User: How can a binder cover greasy side chains on a target's helices and strands while accommodating the charged residues beside them? The target is an unannotated protein from an Actinomycetota bacterium.

Target sequence: MTAIAIDYGAVRIGVAREIAGTGMVAPLATVPPAEFESKLNEWIAEYGITEVYVGLPKSLSGAAGKQATVVSVWASELAKKYSSLNWYWVDERLTSVIAGRELSGMGKSTKEQRKIVDAYAAMLILEQAILQRDNEGVASAEIIE

Starting 71-residue minibinder: ESKRERIARAAEKIYRRKPIPGIDERESRRYTEDIREGRRSREVTLFIFLLPIRAADDDGDDARLYRRLLQ

Modelled complex:
Amino acid sequence: MTAIAIDYGAVRIGVAREIAGTGMVAPLATVPPAEFESKLNEWIAEYGITEVYVGLPKSLSGAAGKQATVVSVWASELAKKYSSLNWYWVDERLTSVIAGRELSGMGKSTKEQRKIVDAYAAMLILEQAILQRDNEGVASAEIIE
Amino acid sequence: ESKRERIARAAEKIYRRKPIPGIDERESRRYTEDIREGRRSREVTLFIFLLPIRAADDDGDDARLYRRLLQ
């Protein structure tokens, strides 16, 4: 049983995975949306993916915006297509901002920083999801329908 | 030896060889102990994320083991 998390973007999707048997997360990939399904099929076969956590962008007030609508449609279509997997939302308020701030001091171009932010943001999403799962059970997670 | 302990030991050796700017030795020891104990934090997650980047050109046994253990 292995979980992944997804930080959706129109240009790039950041992905992180659970390291089986450790309770730790690691970066997996940053891929364009057009390549995501192909990669998902590979990861299901290689890692035995059973749970997918998708970051849902919300404003600081918790209200959904236009980006949240885009990712909701995208994720709902995939959840129907890959219905053998369990798909859940994760509140990602501030995760990309936090990831960007933490990486800003690493001595890199702004362009390079943007490329790696998505993978680190996905790690934060997955860590939050695993912590909630371990403390409150999977039933507490918001299902993607 | 558990998988977490192997990862923590490899991380200690990698950090000693290629320290991460902004993370001093005292913090590094705290994060590797957190890895051993399965304690999660944003700081530990950042540490796990940054070590593969710092070790990208490192061909030592510890770096190869670390990358393998994270797969």
């Amino acid at each position: 049983m292995t979980a992944i998390a997804i930080d959706y973007g129109a240009v790039r999707i950041g992905v992180a995975r659970e390291i089986a048997g450790t309770g730790m997360v690691a970066p997996l990939a940053t891929v364009p949306p057009a390549e995501f399904e192909s990669k998902l099929n590979e990861w299901i076969a290689e890692y035995g993916i059973t749970e997918v956590y998708v970051g849902l962008p919300k404003s600081l007030s918790g209200a959904a915006g236009k980006q949240a609508t885009v990712v909701s449609v995208w994720a709902s279509e995939l959840a129907k297509k890959y219905s053998s997997l369990n798909w859940y939302w994760v509140d990602e308020r501030l995760t990309s901002v936090i990831a960007g701030r933490e990486l800003s001091g690493m001595g890199k171009s702004t362009k390079e920083q943007r490329k790696i932010v998505d993978a680190y943001a996905a790690m934060l999403i997955l860590e939050q999801a695993i912590l909630q799962r371990d403390n409150e059970g999977v039933a507490s997670a918001e299902i993607i329908e | 030896e558990s998988k977490r302990e192997r990862i923590a030991r490899a991380a200690e050796k990698i950090y000693r060889r290629k320290p991460i700017p902004g993370i001093d030795e005292r913090e590094s020891r705290r994060y590797t102990e957190d890895i051993r104990e399965g304690r999660r934090s944003r700081e530990v997650t950042l540490f796990i994320f940054l070590l593969p980047i710092r070790a990208a050109d490192d061909d030592g046994d510890d770096a190869r083991l670390y990358r393998r253990l994270l797969q």

Reply: It has to bury nonpolar surface without leaving charges cut off from water or a partner. All structures and binding effects here are computed from modelled interfaces, not measured. Each mutant is built from and compared with the working design, the best so far.

User: Binder Arg6 and Asp34 have no steady target contacts. Is predicted binding lost with glutamate in place of Arg6 and asparagine in place of Asp34?

Reply: Yes, it declines, and the mutant cannot be placed reliably. The contacts don't explain why.

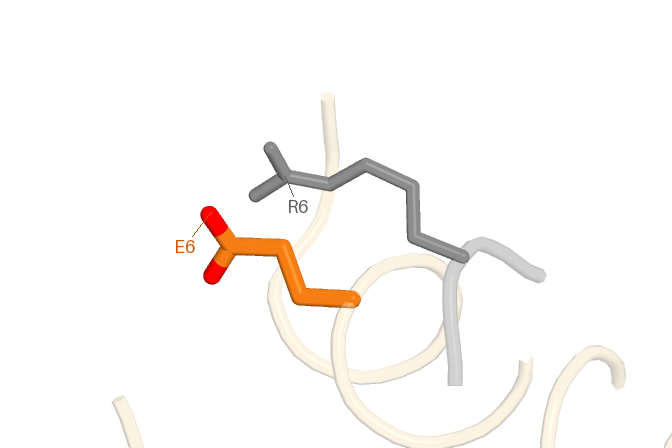
Glutamate in place of Arg6, old side chain gray and new orange, with no target residue (otherwise blue) near enough to draw. In every panel, a dashed line is a polar contact in that particular model; a bond that most other predictions lack is treated as absent in the text.

User: Leu51, in binder helix 3, also lacks a steady contact. Tag the prediction for alanine in its place: better, worse or tie.

Reply: Far worse, with no dependable pose. Leucine may support the binder's own fold.

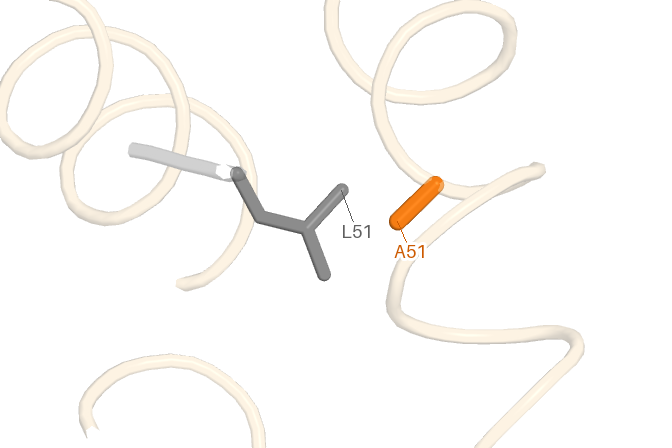
Alanine in place of Leu51, overlaid on the earlier design's pose, with no target residue nearby.

User: Glu33, in helix 2, has no regular target partner. True or false: serine in its place weakens predicted binding.

Reply: True. The pose becomes uncertain, for no reason evident in the contacts.

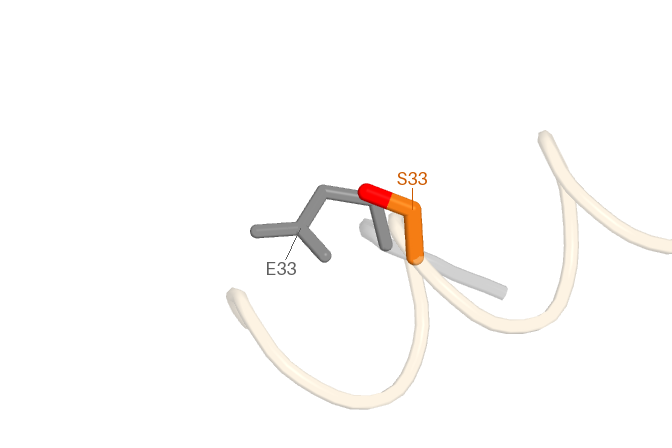
Serine in place of Glu33, with no target residue nearby.

User: Binder Ile7 rests on target Met24, and Leu46 on target Tyr120. Up, down or flat: predicted binding with leucine in place of Ile7 and alanine in place of Leu46?

Reply: Down, with no reliable placement. Alanine may cover the tyrosine poorly, but either mutation could be responsible.

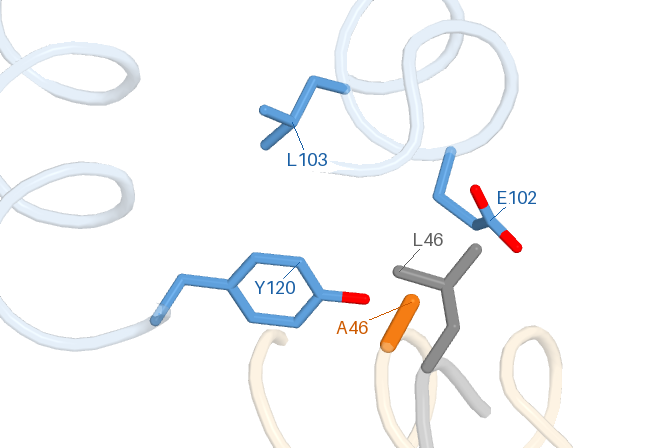
Alanine in place of Leu46, with target Glu102, Leu103 and Tyr120.

User: Thr45 touches target Met123 and hydrogen-bonds to target Glu127. Is predicted binding lost with histidine in place of Thr45 and methionine in place of Leu46, the tyrosine's partner?

Reply: Yes, it declines, and the pose is unsettled. Either replacement might fit poorly against this target helix.

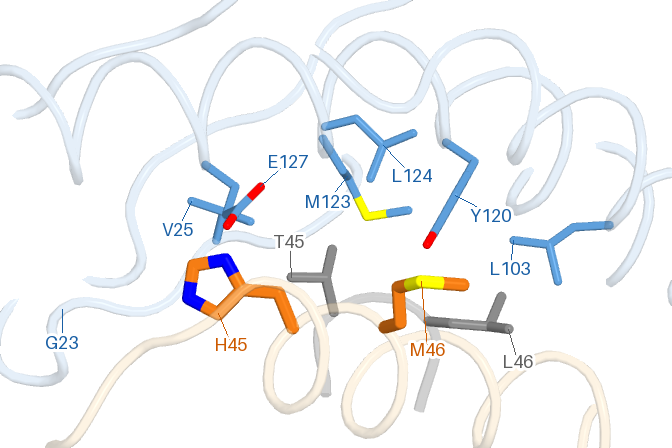
Histidine and methionine in place of Thr45 and Leu46, with target Tyr120, Met123 and Glu127.

User: Ser41, in a binder loop, grazes target Glu127. Is aspartate in its place predicted better, worse or tied?

Reply: Worse, without a trustworthy pose. The two carboxylates may repel.

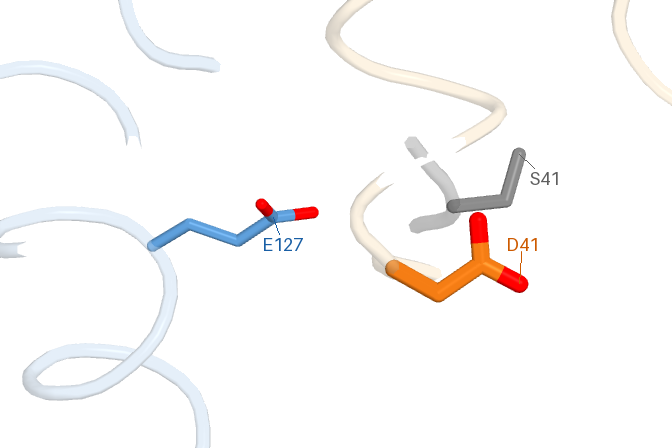
Aspartate in place of Ser41, with target Glu127.

User: Neither Glu33 nor helix 3's Pro52 steadily touches the target. True or false: serine in place of Glu33 plus alanine in place of Pro52 weakens predicted binding.

Reply: False, it strengthens, and this becomes the working design. Ala52 meets target Ile116, Ile53 forms a backbone hydrogen bond with target Gln113, and Phe49 trades target Pro27 and Ala119 for Val117. Since the serine alone hurt, alanine likely deserves the credit, perhaps by relieving proline's distortion of the helix.

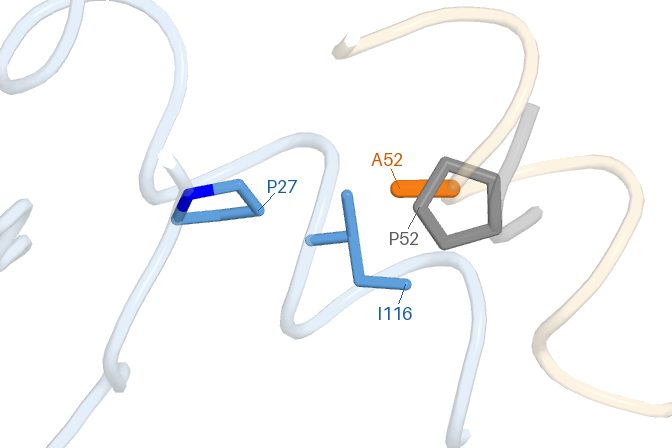
Alanine in place of Pro52, with target Pro27 and Ile116.

User: Ala52 touches target Ile116, while Leu70 touches target Ala26 and makes a backbone hydrogen bond with target Arg17. Up, down or flat: predicted binding with glutamine in place of Ala52 and lysine in place of Leu70?

Reply: Sharply down, with no clear pose. Both put polar groups against nonpolar surface, a plausible cost.

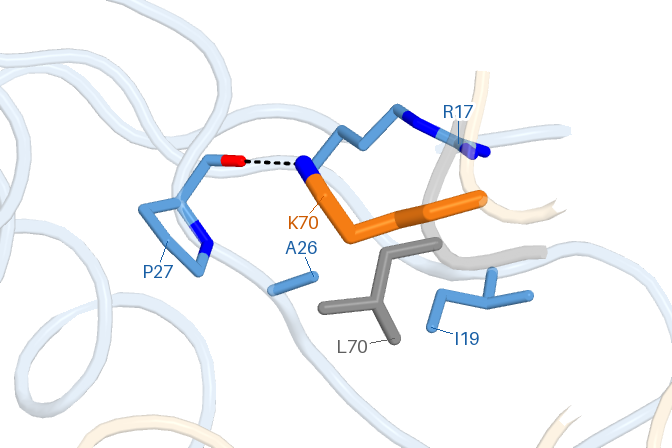
Lysine in place of Leu70, with target Arg17, Ile19, Ala26 and Pro27.

User: Leu46 lies against target Tyr120, and Ala56 against target Glu112 and Gln113. Is predicted binding lost with aspartate in place of Leu46 and tyrosine in place of Ala56?

Reply: Yes, it declines. Asp46 hydrogen-bonds to target Tyr120, and Tyr56 touches target Glu112 and Ile116. The new bond may not repay the lost leucine packing, though neither mutation is isolated.

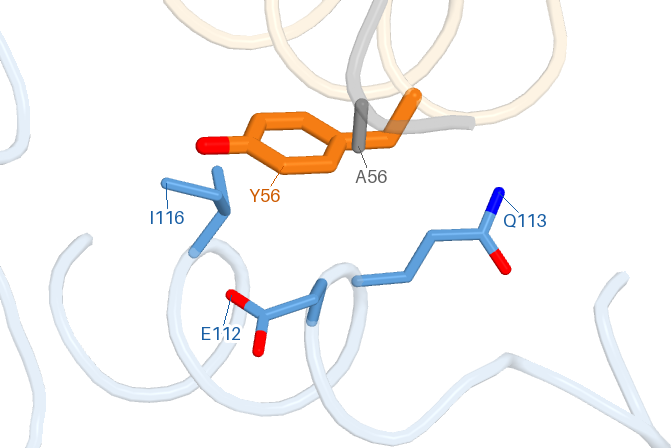
Tyrosine in place of Ala56, with target Glu112, Gln113 and Ile116.

User: Arg4, in helix 1, leans on target Thr22. Tag the prediction for glutamine in its place: better, worse or tie.

Reply: Roughly a tie, so Arg4 stays. Glutamine also touches that threonine, suggesting the contact needs no charge.

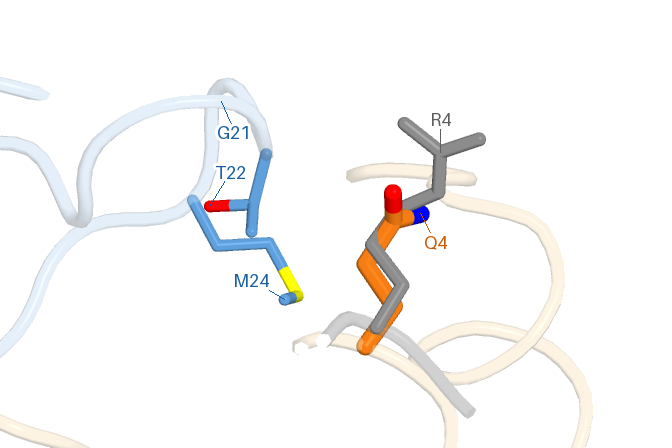
Glutamine in place of Arg4, with target Gly21, Thr22 and Met24.

User: Phe49 nestles among target Leu103, Ile116, Val117, Tyr120 and Met123, and Asp57 hydrogen-bonds to target Thr110. True or false: lysine in place of Phe49 plus glutamine in place of Asp57 weakens predicted binding.

Reply: True, greatly, and no reliable pose emerges. A charge in that greasy pocket is the likely problem, although glutamine may contribute.

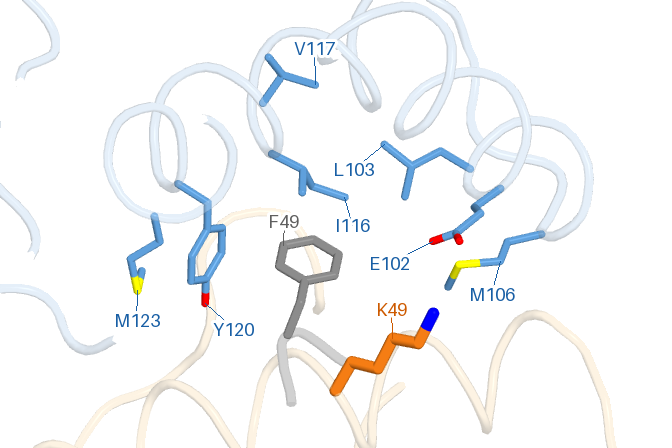
Lysine in place of Phe49, with target Leu103, Ile116, Val117, Tyr120 and Met123.

User: Arg42 touches target Ile98 and makes a backbone hydrogen bond with target Glu127. Up, down or flat: predicted binding with lysine in place of Arg42 and isoleucine in place of pocket-filling Phe49?

Reply: Far down, with placement uncertain. Branched isoleucine may not fill the space as a flat ring does, but the lysine could also matter.

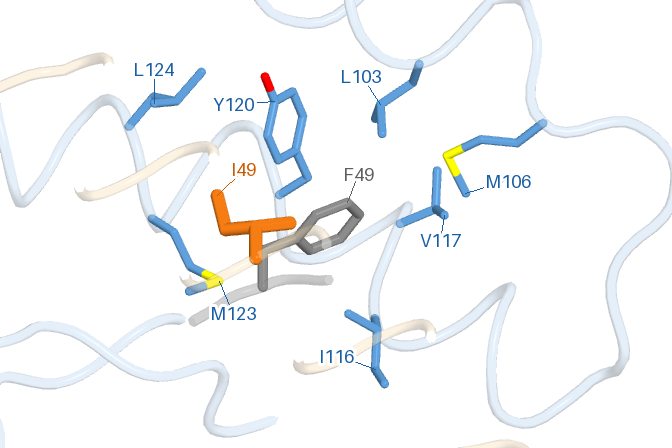
Isoleucine in place of Phe49, with target Leu103, Ile116, Tyr120 and Met123.

User: Loop residue Arg40 salt-bridges target Asp134 and hydrogen-bonds to target Gly23's backbone. Ile53 touches target Gln113, Ile116 and Val117. Is predicted binding lost with aspartate in place of Arg40 and valine in place of Ile53?

Reply: Yes, it declines. Asp40 loses both links and sits near target Glu127, while Val53 swaps target Val117 for Met106. Charge reversal seems the likelier cause, but isn't tested alone.

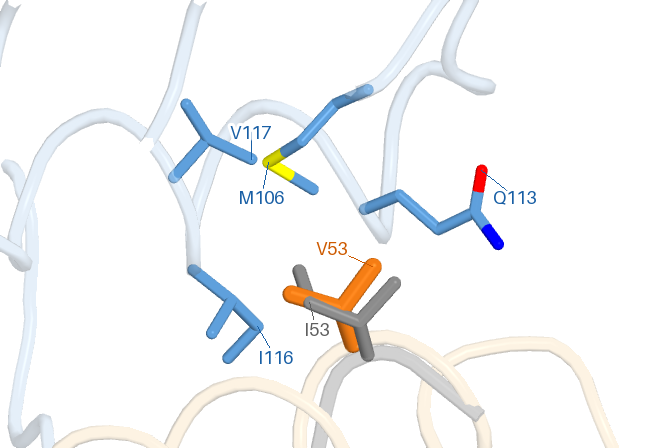
Valine in place of Ile53, with target Met106, Gln113, Ile116 and Val117.

User: Thr45 still touches target Met123 and bonds to target Glu127. Tag the prediction for aspartate in its place: better, worse or tie.

Reply: Far worse, with no convincing pose. Exchanging a hydroxyl for a carboxylate probably turns a hydrogen bond into repulsion.

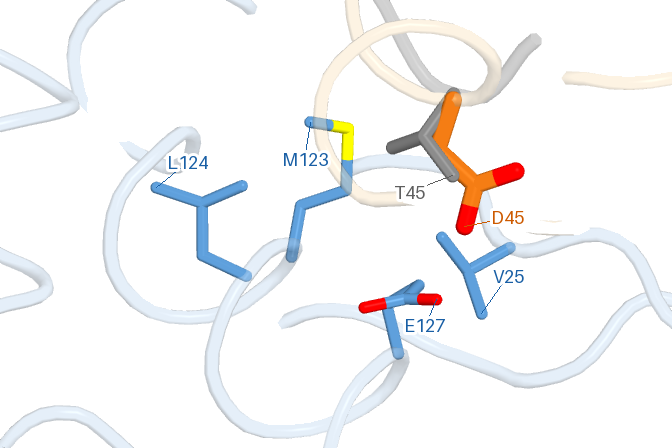
Aspartate in place of Thr45, with target Val25, Met123, Leu124 and Glu127.

User: Phe49 fills its pocket, and Ala52 touches target Ile116. True or false: methionine in place of Phe49 plus tryptophan in place of Ala52 weakens predicted binding.

Reply: True. Met49 loses target Leu103 and Val117, both new residues touch target Pro27, and Ile53 releases target Gln113. Together they may displace helix 3.

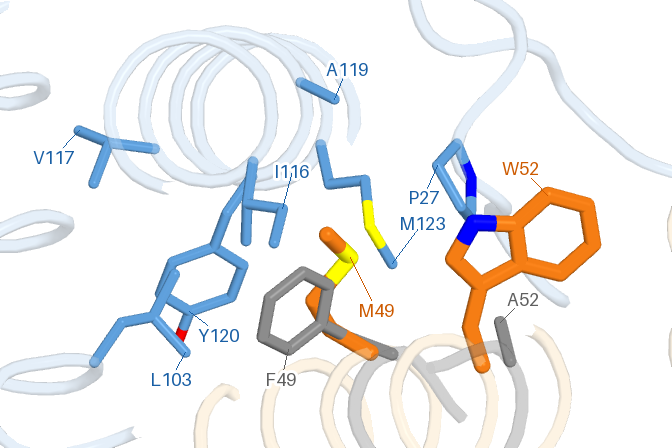
Methionine and tryptophan in place of Phe49 and Ala52, with target Pro27, Leu103, Ile116 and Tyr120.

User: Loop residue Arg39 has no lasting target contact. Up, down or flat: predicted binding with tyrosine in its place?

Reply: Down. Tyrosine only brushes target Met24, and Arg42 gains a salt bridge to target Glu127, neither of which explains the decline.

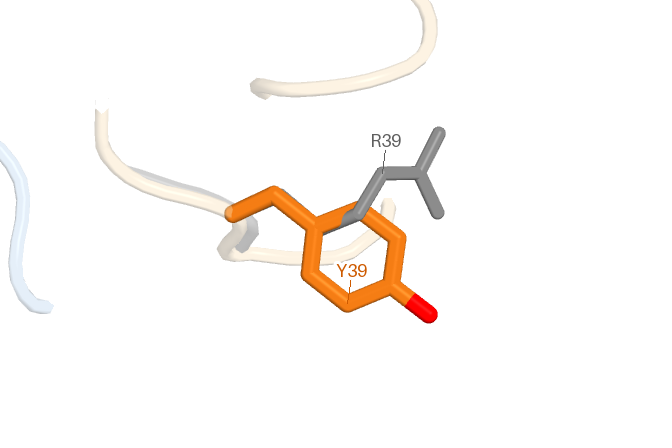
Tyrosine in place of Arg39, with no target residue close enough to draw.

User: Thr45 contacts target Met123 and Glu127, and Ile48 covers target Met24. Is predicted binding lost with methionine in place of Thr45 and glutamate in place of Ile48?

Reply: Yes, it falls steeply, leaving the pose in doubt. Losing the hydroxyl and setting a charge against target Met24 could both hurt.

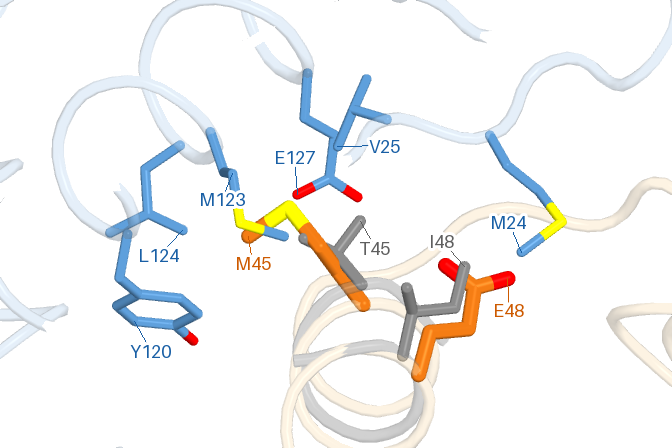
Methionine and glutamate in place of Thr45 and Ile48, with target Met24, Met123 and Glu127.

User: Arg6 has no steady target partner, and Ile7 now touches target Ile19. Tag the prediction for glutamate in place of Arg6 plus phenylalanine in place of Ile7: better, worse or tie.

Reply: Far better, and both join the working design. Phe7 spans target Ile19, Thr22 and Met24, while Glu6 makes no steady contact. The ring plausibly covers these strands more fully, though its effect isn't isolated.

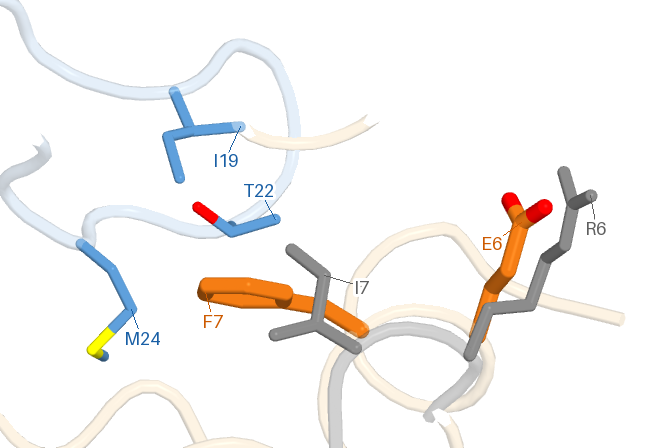
Phenylalanine and glutamate in place of Ile7 and Arg6, with target Ile19, Thr22 and Met24.

User: Asp34, in helix 2, now skims target Met24. True or false: asparagine in its place weakens predicted binding.

Reply: False, it strengthens, and the mutation is kept. Asn34 touches just as lightly, so contacts don't explain the gain. Glu6 and Asn34 together hurt the starting design, which suggests that context matters.

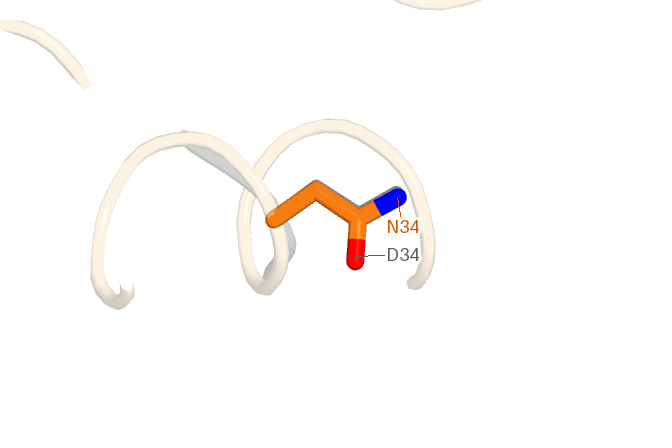
Asparagine in place of Asp34, with no target residue close enough to draw.

User: Which design is best overall?

Reply: The one carrying Glu6, Phe7, Ser33, Asn34 and Ala52. It has a confidently modelled interface and is predicted to bind far better than the start.

Final sequence: ESKREEFARAAEKIYRRKPIPGIDERESRRYTSNIREGRRSREVTLFIFLLAIRAADDDGDDARLYRRLLQ

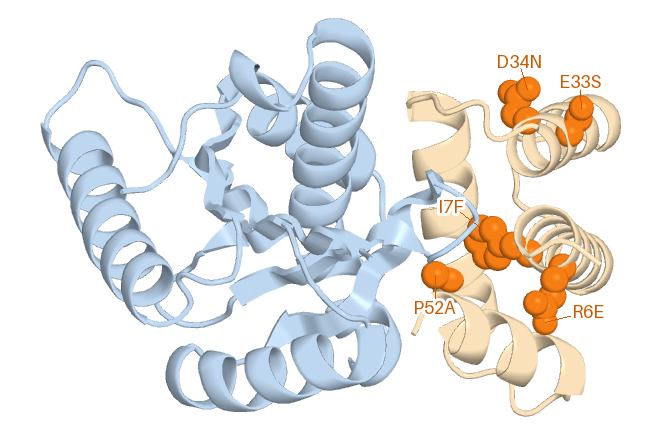
The final complex, target pale blue and binder pale orange, with side chains that differ from the start as orange spheres.

User: What does this target want from a binder?

Reply: The predictions favor a nonpolar face on helix 3: aromatic Phe49 in the pocket around target Leu103, Ile116 and Tyr120, Leu46 on that tyrosine, Ile48 on target Met24, and small Ala52 with Ile53 on target Ile116. On helix 1, they favor Phe7, alongside Glu6, with its ring over target Ile19 and Met24. Many of these preferences rest on paired mutations.

The favored polar links join Thr45 to target Glu127, Arg40 to target Asp134 and Gly23, and the binder's tail, through backbone hydrogen bonds, to target Arg17. The predictions argue against acids near target Glu127, charges on the greasy patches, proline or bulky residues at binder position 52, and trimming binder Leu51 merely because it lacks a steady target contact.